An exposed tryptophan, a few small nonpolar side chains and stretches of open backbone: how does a binder grip a site made mostly of loops? The target is thioredoxin from a PACMAD clade grass, and the binder is a 94-residue minibinder.

Target sequence: MASEEGQVIACHTKAEFESQMNKAKDAGKLVVIDFTASWCGPCRFIAPVFVELAKKFTNAIFLKVDVDELKEVAAEYKIEAMPSFIFIKNGNKVDTIVGARKEEILAKVEQHAATASA

Starting binder: MKLIFLNEEEGILLVARGARPSGNKWVIAFDIHRKDPKTGEYYPSGETLFAIAVKPDDLDDGKDIEDSIVRKYFPRIMRFFKKNFPKFELIDIQ

The two are predicted to dock like this:
Amino acid sequence: MASEEGQVIACHTKAEFESQMNKAKDAGKLVVIDFTASWCGPCRFIAPVFVELAKKFTNAIFLKVDVDELKEVAAEYKIEAMPSFIFIKNGNKVDTIVGARKEEILAKVEQHAATASA
Amino acid sequence: MKLIFLNEEEGILLVARGARPSGNKWVIAFDIHRKDPKTGEYYPSGETLFAIAVKPDDLDDGKDIEDSIVRKYFPRIMRFFKKNFPKFELIDIQ
Repeated sequence: MASEEGQVIACHTKAEFESQMNKAKDAGKLVVIDFTASWCGPCRFIAPVFVELAKKFTNAIFLKVDVDELKEVAAEYKIEAMPSFIFIKNGNKVDTIVGARKEEILAKVEQHAATASA
Repeated sequence: MKLIFLNEEEGILLVARGARPSGNKWVIAFDIHRKDPKTGEYYPSGETLFAIAVKPDDLDDGKDIEDSIVRKYFPRIMRFFKKNFPKFELIDIQ
């Protein structure tokens, strides 16, 4: 009934992050992670775009991680700049986008979501 | 200190004007300048592509801290651009 599909899921703990990663892996779904920070102007600019993508691509999981809140996760993915978008399929990073590059983000979501269930 | 990176193919400059404080961090923002197709001149778009956080401990001598930060982080910025933005070339340091 309450649906996580079509929304951006903010992960506030490592356990929440890993739960979503495992859920997506079990379901064979693409994960797109928005690594963001409160001090990051371009992150605020791109956030509504990311929300709209989540609404459009309900067969993918869209996560948001604040790098100052989840430092261990940000370090694990070696995040150097914000925003950074990490694309995960079957637990493996398949793509990265650095910066508020909305046309490129859309194109890569289209690319990877089309093949996620394979 | 201002770093200017050019992607001539796309007609875009990325300009890092110096670090700014933000809470307990310093931040270097990379602003987009776009080429006006009529004049060929680059103008600030008002948009920022990305930002990086830098540690205050590396930079605290109290003088020209914005320039110190960019100078200290210059090698890391160059490696970052080579990896992530290979079509952008550094064309100016001011």

All structures and outcomes here are computed predictions, and none has been confirmed by experiment. Each design is compared with the working design, the best so far, which changes only when mutations are carried forward. Mutations are always in the binder, and target residues are marked as such.

## Design 1: positions 47, 50 and 85

Loop residue E47 grazes target F45, strand residue F50 rests on target A81 and V98, and loop residue F85 also meets that valine. Does E47S+F50P+F85E bind more or less avidly?

Result: Far less avidly, by prediction, with no reliable pose. Proline may disrupt the strand and glutamate may suit the valine poorly, but their effects cannot be separated.

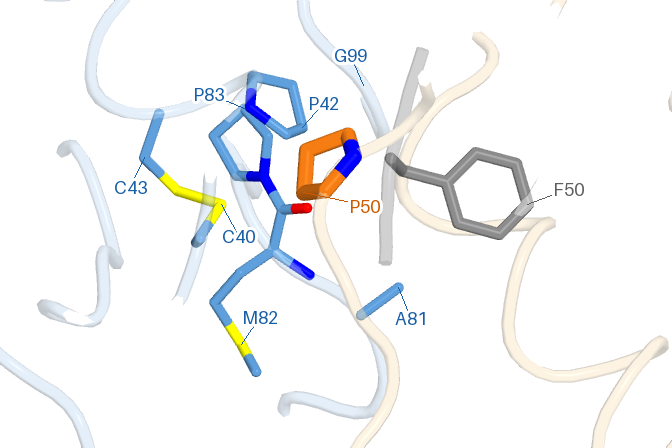
F50P is laid onto the earlier pose near target A81, M82 and P83, with the old side chain gray, the new one orange and the target blue. The close-ups each come from a single predicted structure, whose polar contacts are dashed; a bond that most other predictions lack is treated as absent in the text.

## Design 2: position 50

Imagine changing only the ring that lies against target A81 and V98. How would affinity compare with F50Y?

Result: Predicted affinity is much lower, and the binder cannot be placed confidently. The added hydroxyl may find neither room nor a partner in this nonpolar spot.

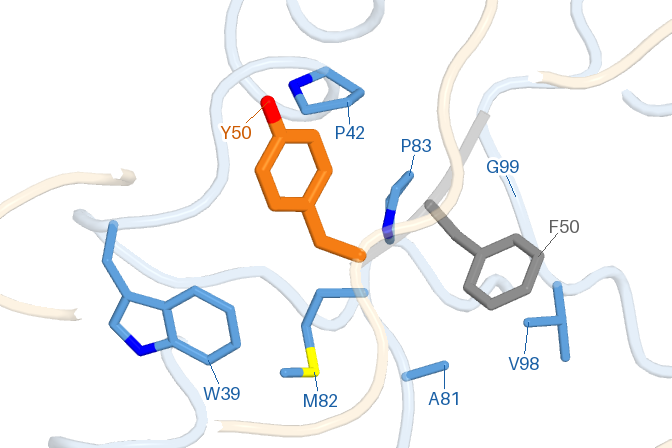
F50Y is shown near target A81, M82 and V98.

## Design 3: position 50

Does binding survive F50V, which puts a small branched side chain in place of the ring on target A81 and V98?

Result: Yes, predicted binding is about unchanged, and F50 stays. Valine touches target A81, M82 and G99, while binder P21 gains contact with target W39. An aromatic ring appears unnecessary here.

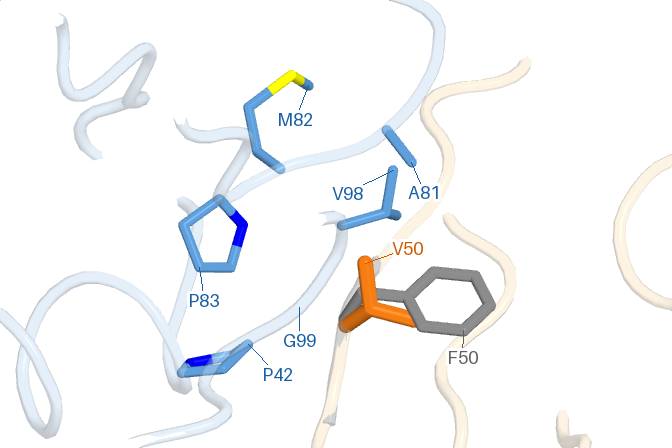
V50 from F50V appears beside target A81, M82 and G99.

## Design 4: position 49

Strand residue L49 lies against target G99 and R101 and makes a backbone hydrogen bond with target A100. Is binding more or less avid with L49Y?

Result: Far less avid, the prediction says. Tyrosine keeps the backbone bond, and both touches and hydrogen-bonds to target R101, but leaves target G99. Leucine's fit against the glycine may be worth more than the new bond.

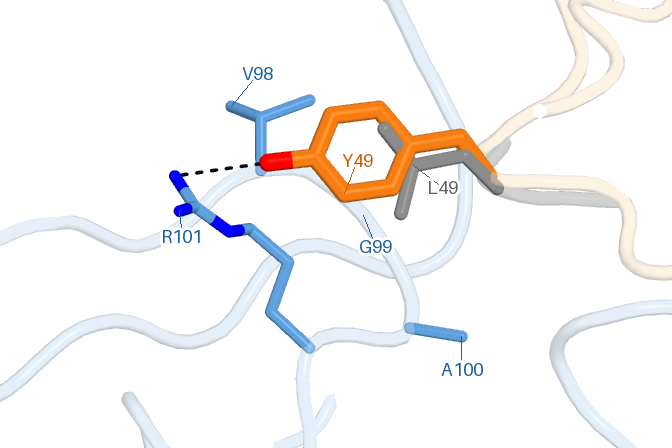
L49Y is shown with target G99, A100 and R101.

## Design 5: position 49

Suppose the leucine beside target G99 and R101 becomes an acid. What does L49E do to affinity?

Result: Computed affinity is lower. Glutamate keeps these contacts and the backbone bond, adding a salt bridge to target R101. That pairing probably fails to repay the cost of drawing a charge out of water.

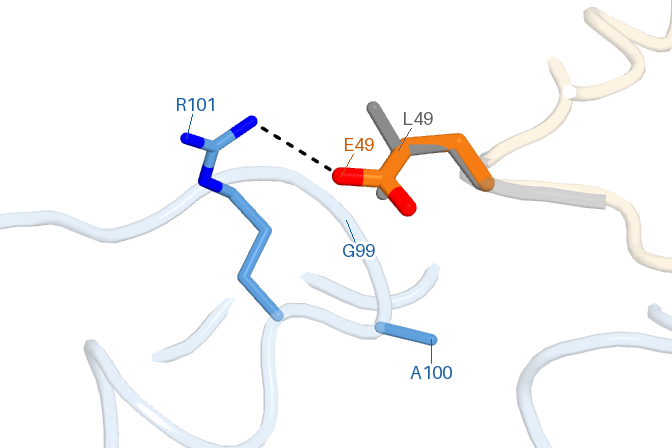
L49E sits alongside target G99, A100 and R101.

## Design 6: position 53

A53, further along the same strand, touches target W39. Does binding survive A53P?

Result: Yes, it is predicted to improve, and A53P is carried forward. Proline meets both W39 and M82 of the target, although binder I52 loses target A81. Its ring likely adds nonpolar contact while stiffening the backbone.

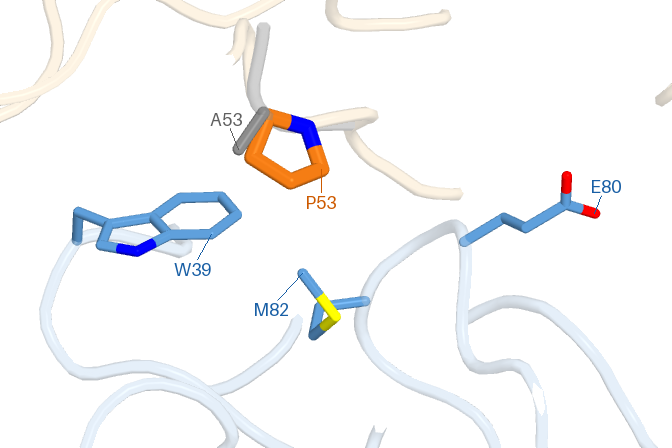
A53P is drawn with target W39, E80 and M82.

## Design 7: positions 19, 21 and 50

Strand residues A19 and P21 have no steady target contact, while F50 meets target A81 and V98. Does A19L+P21L+F50V bind more or less avidly than the working design?

Result: Far less avidly, as modelled. Neither leucine settles on the target, and V50 touches target A81 and G99. Binder F85 gains target R101, while binder K25 loses its salt bridge to target D68. F50V alone was tolerated earlier, so the leucines or the combination may be responsible.

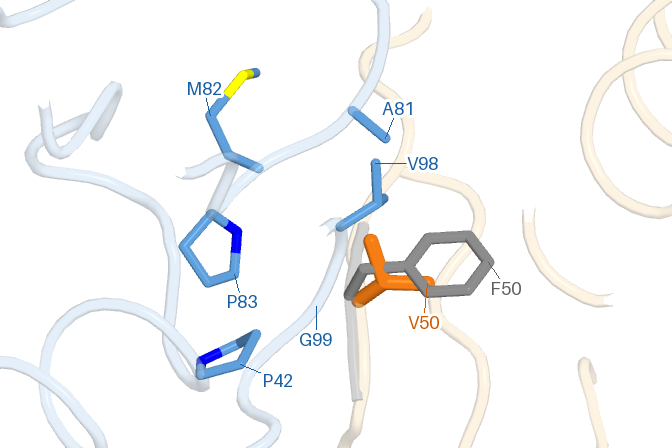
F50V is shown among target A81, V98 and G99.

## Design 8: positions 21, 51 and 81

Binder P21 and helix residue F81 make no lasting target contact, and strand residue A51 forms a backbone hydrogen bond with target M82. How would affinity compare with P21L+A51E+F81L?

Result: Predicted affinity is higher, and all three mutations join the working design. L21 reaches target W39, E51 keeps the backbone bond and adds contact with target P42, and L81 stays off the target. Binder I52 regains target A81, while the K25 salt bridge and a hydrogen bond from binder S22 to the target W39 backbone disappear. Fuller coverage of the tryptophan and proline may explain the gain, but no single mutation can be credited.

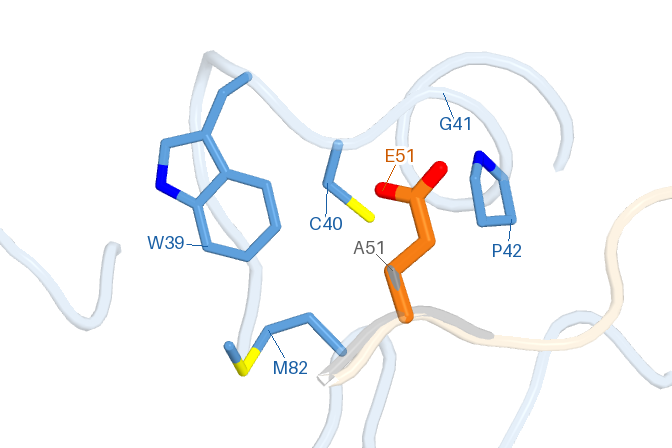
A51E is shown near target W39, P42 and M82.

## Design 9: positions 51, 53 and 85

E51 touches target P42 and bonds to the target M82 backbone, P53 meets target W39 and M82, and F85 meets target V98. Does binding survive E51D+P53F+F85Y?

Result: No, it is predicted to weaken greatly. D51 keeps glutamate's contacts, and Y85 adds a hydrogen bond to the target V98 backbone. However, F53 touches only target W39, and binder I52 loses target A81. Poorer seating of the strand is one possible cause.

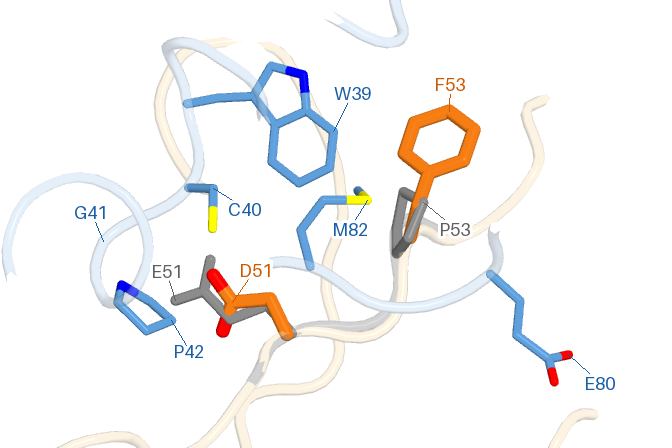
E51D and P53F appear with target W39, P42 and M82.

## Design 10: position 49

L49 now lies across target G99, A100 and R101. Does L49A bind more or less avidly?

Result: Less avidly, by prediction. Alanine retains only the backbone bond to target A100. Binder L21 and I52 lose their target contacts, though the S22 hydrogen bond returns. Leucine's side chain appears to help seat the strand.

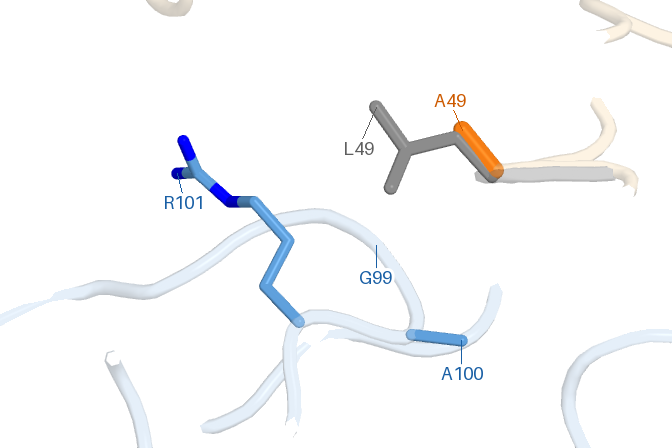
L49A is drawn beside target G99, A100 and R101.

## Design 11: position 50

Imagine F50L as the only change, replacing the ring on target A81 and V98. How would affinity compare?

Result: Predicted affinity is comparable, so F50 remains. Leucine touches target G99 instead, and binder E51 gains a hydrogen bond to the target G41 backbone. This position seems to accept several purely hydrocarbon shapes.

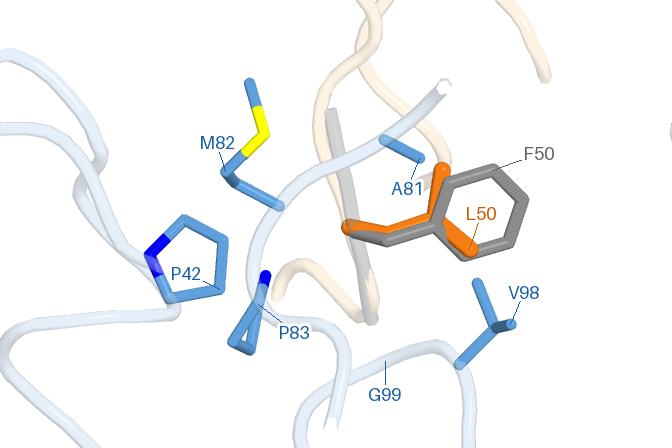
F50L is shown near target A81, V98 and G99.

## Design 12: position 21

L21 leans on target W39. Does binding survive L21I?

Result: Yes, roughly intact in the prediction, and L21 is retained. Isoleucine only brushes the tryptophan, suggesting that close contact here is dispensable.

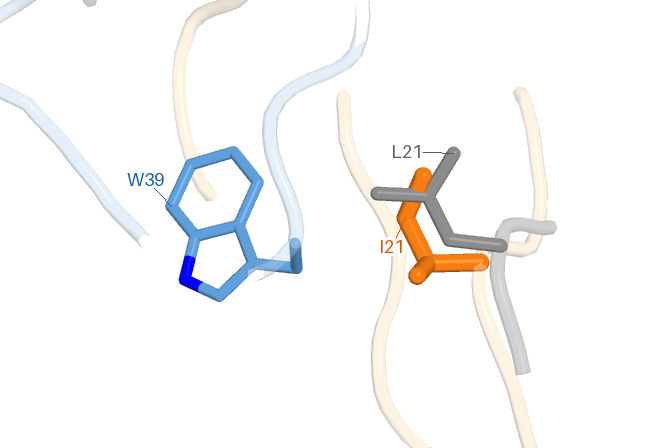
L21I appears next to target W39.

## Design 13: position 51

E51 rests on target P42 and pairs with the backbone of target M82. Is binding more or less avid with E51L?

Result: Predicted binding is far less avid, with no dependable pose. Alanine also supported binding here, so losing the charge is an incomplete explanation, and the contacts leave the cause open.

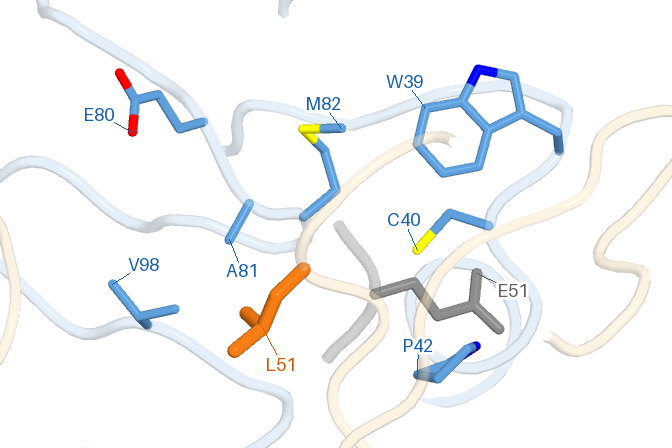
E51L is shown among target W39, P42 and M82.

## Design 14: positions 48, 80 and 85

Loop residue T48 touches target P42, helix residue F80 covers target E80, A81 and V98, and F85 shares that valine. What would T48W+F80M+F85I do to affinity?

Result: Computed affinity is much lower, and no convincing complex emerges. Tryptophan may crowd the proline, or replacing both rings may loosen the cover over the valine.

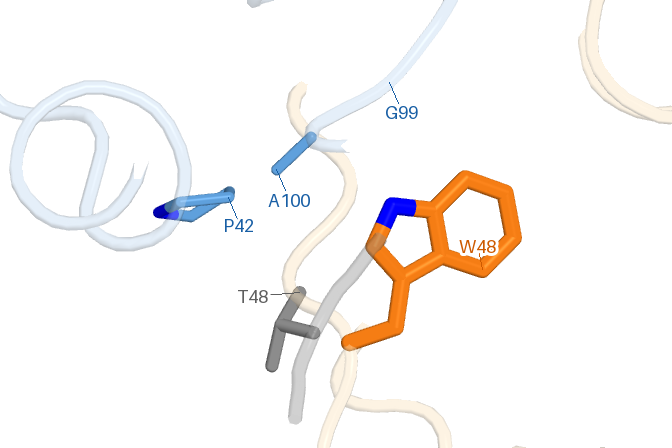
T48W is laid onto the earlier pose near target P42, G99 and A100.

## Design 15: position 27

Strand residue V27 sits against target W39. Does binding survive V27D?

Result: No, predicted binding weakens sharply, and the pose becomes uncertain. Aspartate probably pays heavily for burying its charge against the indole, and it also favors strands less than valine does.

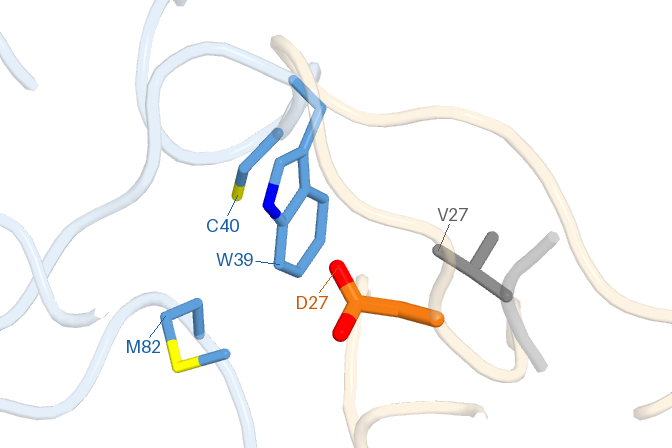
V27D is overlaid on the earlier pose beside target W39, C40 and M82.

## Design 16: positions 27, 51 and 80

V27 meets target W39, E51 meets target P42 and the M82 backbone, and F80 covers target E80, A81 and V98. Does V27G+E51W+F80H bind more or less avidly?

Result: Less avidly, as modelled. G27 and binder K25 leave target W39, while W51 reaches it and keeps glutamate's contacts. H80 hydrogen-bonds to target E80 but loses target A81 and V98, and binder R79 gains a salt bridge to the same glutamate. The new interactions may not repay the lost nonpolar contact.

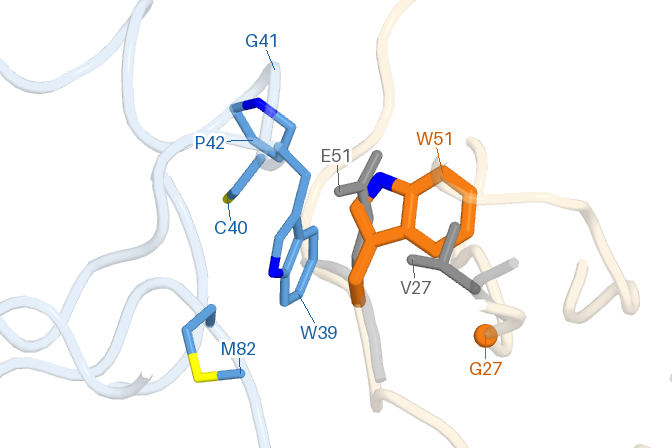
E51W and V27G are shown with target W39, P42 and M82.

## What this target wants

The best design is design 8, carrying P21L+A51E+A53P+F81L. It is predicted to bind far better than the start, with a confidently modelled interface.

Final binder: MKLIFLNEEEGILLVARGARLSGNKWVIAFDIHRKDPKTGEYYPSGETLFEIPVKPDDLDDGKDIEDSIVRKYFPRIMRFLKKNFPKFELIDIQ

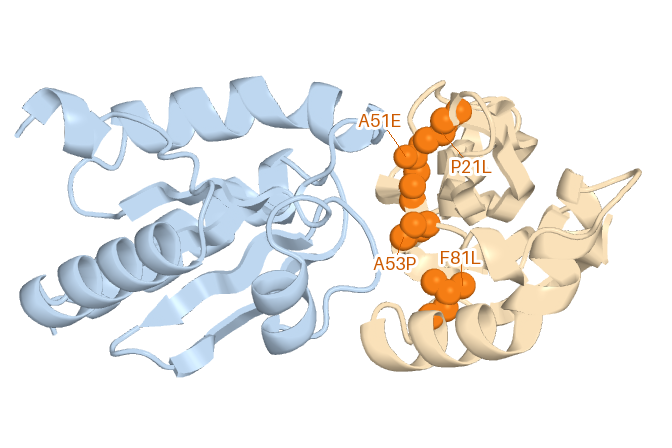
The final complex shows the target in pale blue and the binder in pale orange, with side chains that differ from the start as orange spheres.

The predictions favor a binder strand held by backbone hydrogen bonds from position 49 to target A100 and from position 51 to target M82. Along it, they prefer leucine at 49, phenylalanine, valine or leucine at 50, and proline at 53. Glutamate at 51 suits target P42, though its own contribution is unproven.

Around target W39, the favored arrangement is V27 and P53, supported by K25 and leucine or isoleucine at 21. Binder F80 and F85 cover target V98, but were changed only in combinations, so the case for them is weaker.

The predictions argue against tyrosine at 49 or 50, alanine or glutamate at 49, leucine at 51 and aspartate at 27. New hydrogen bonds and salt bridges do not reliably help, and close nonpolar contact around the paired backbone appears to matter more.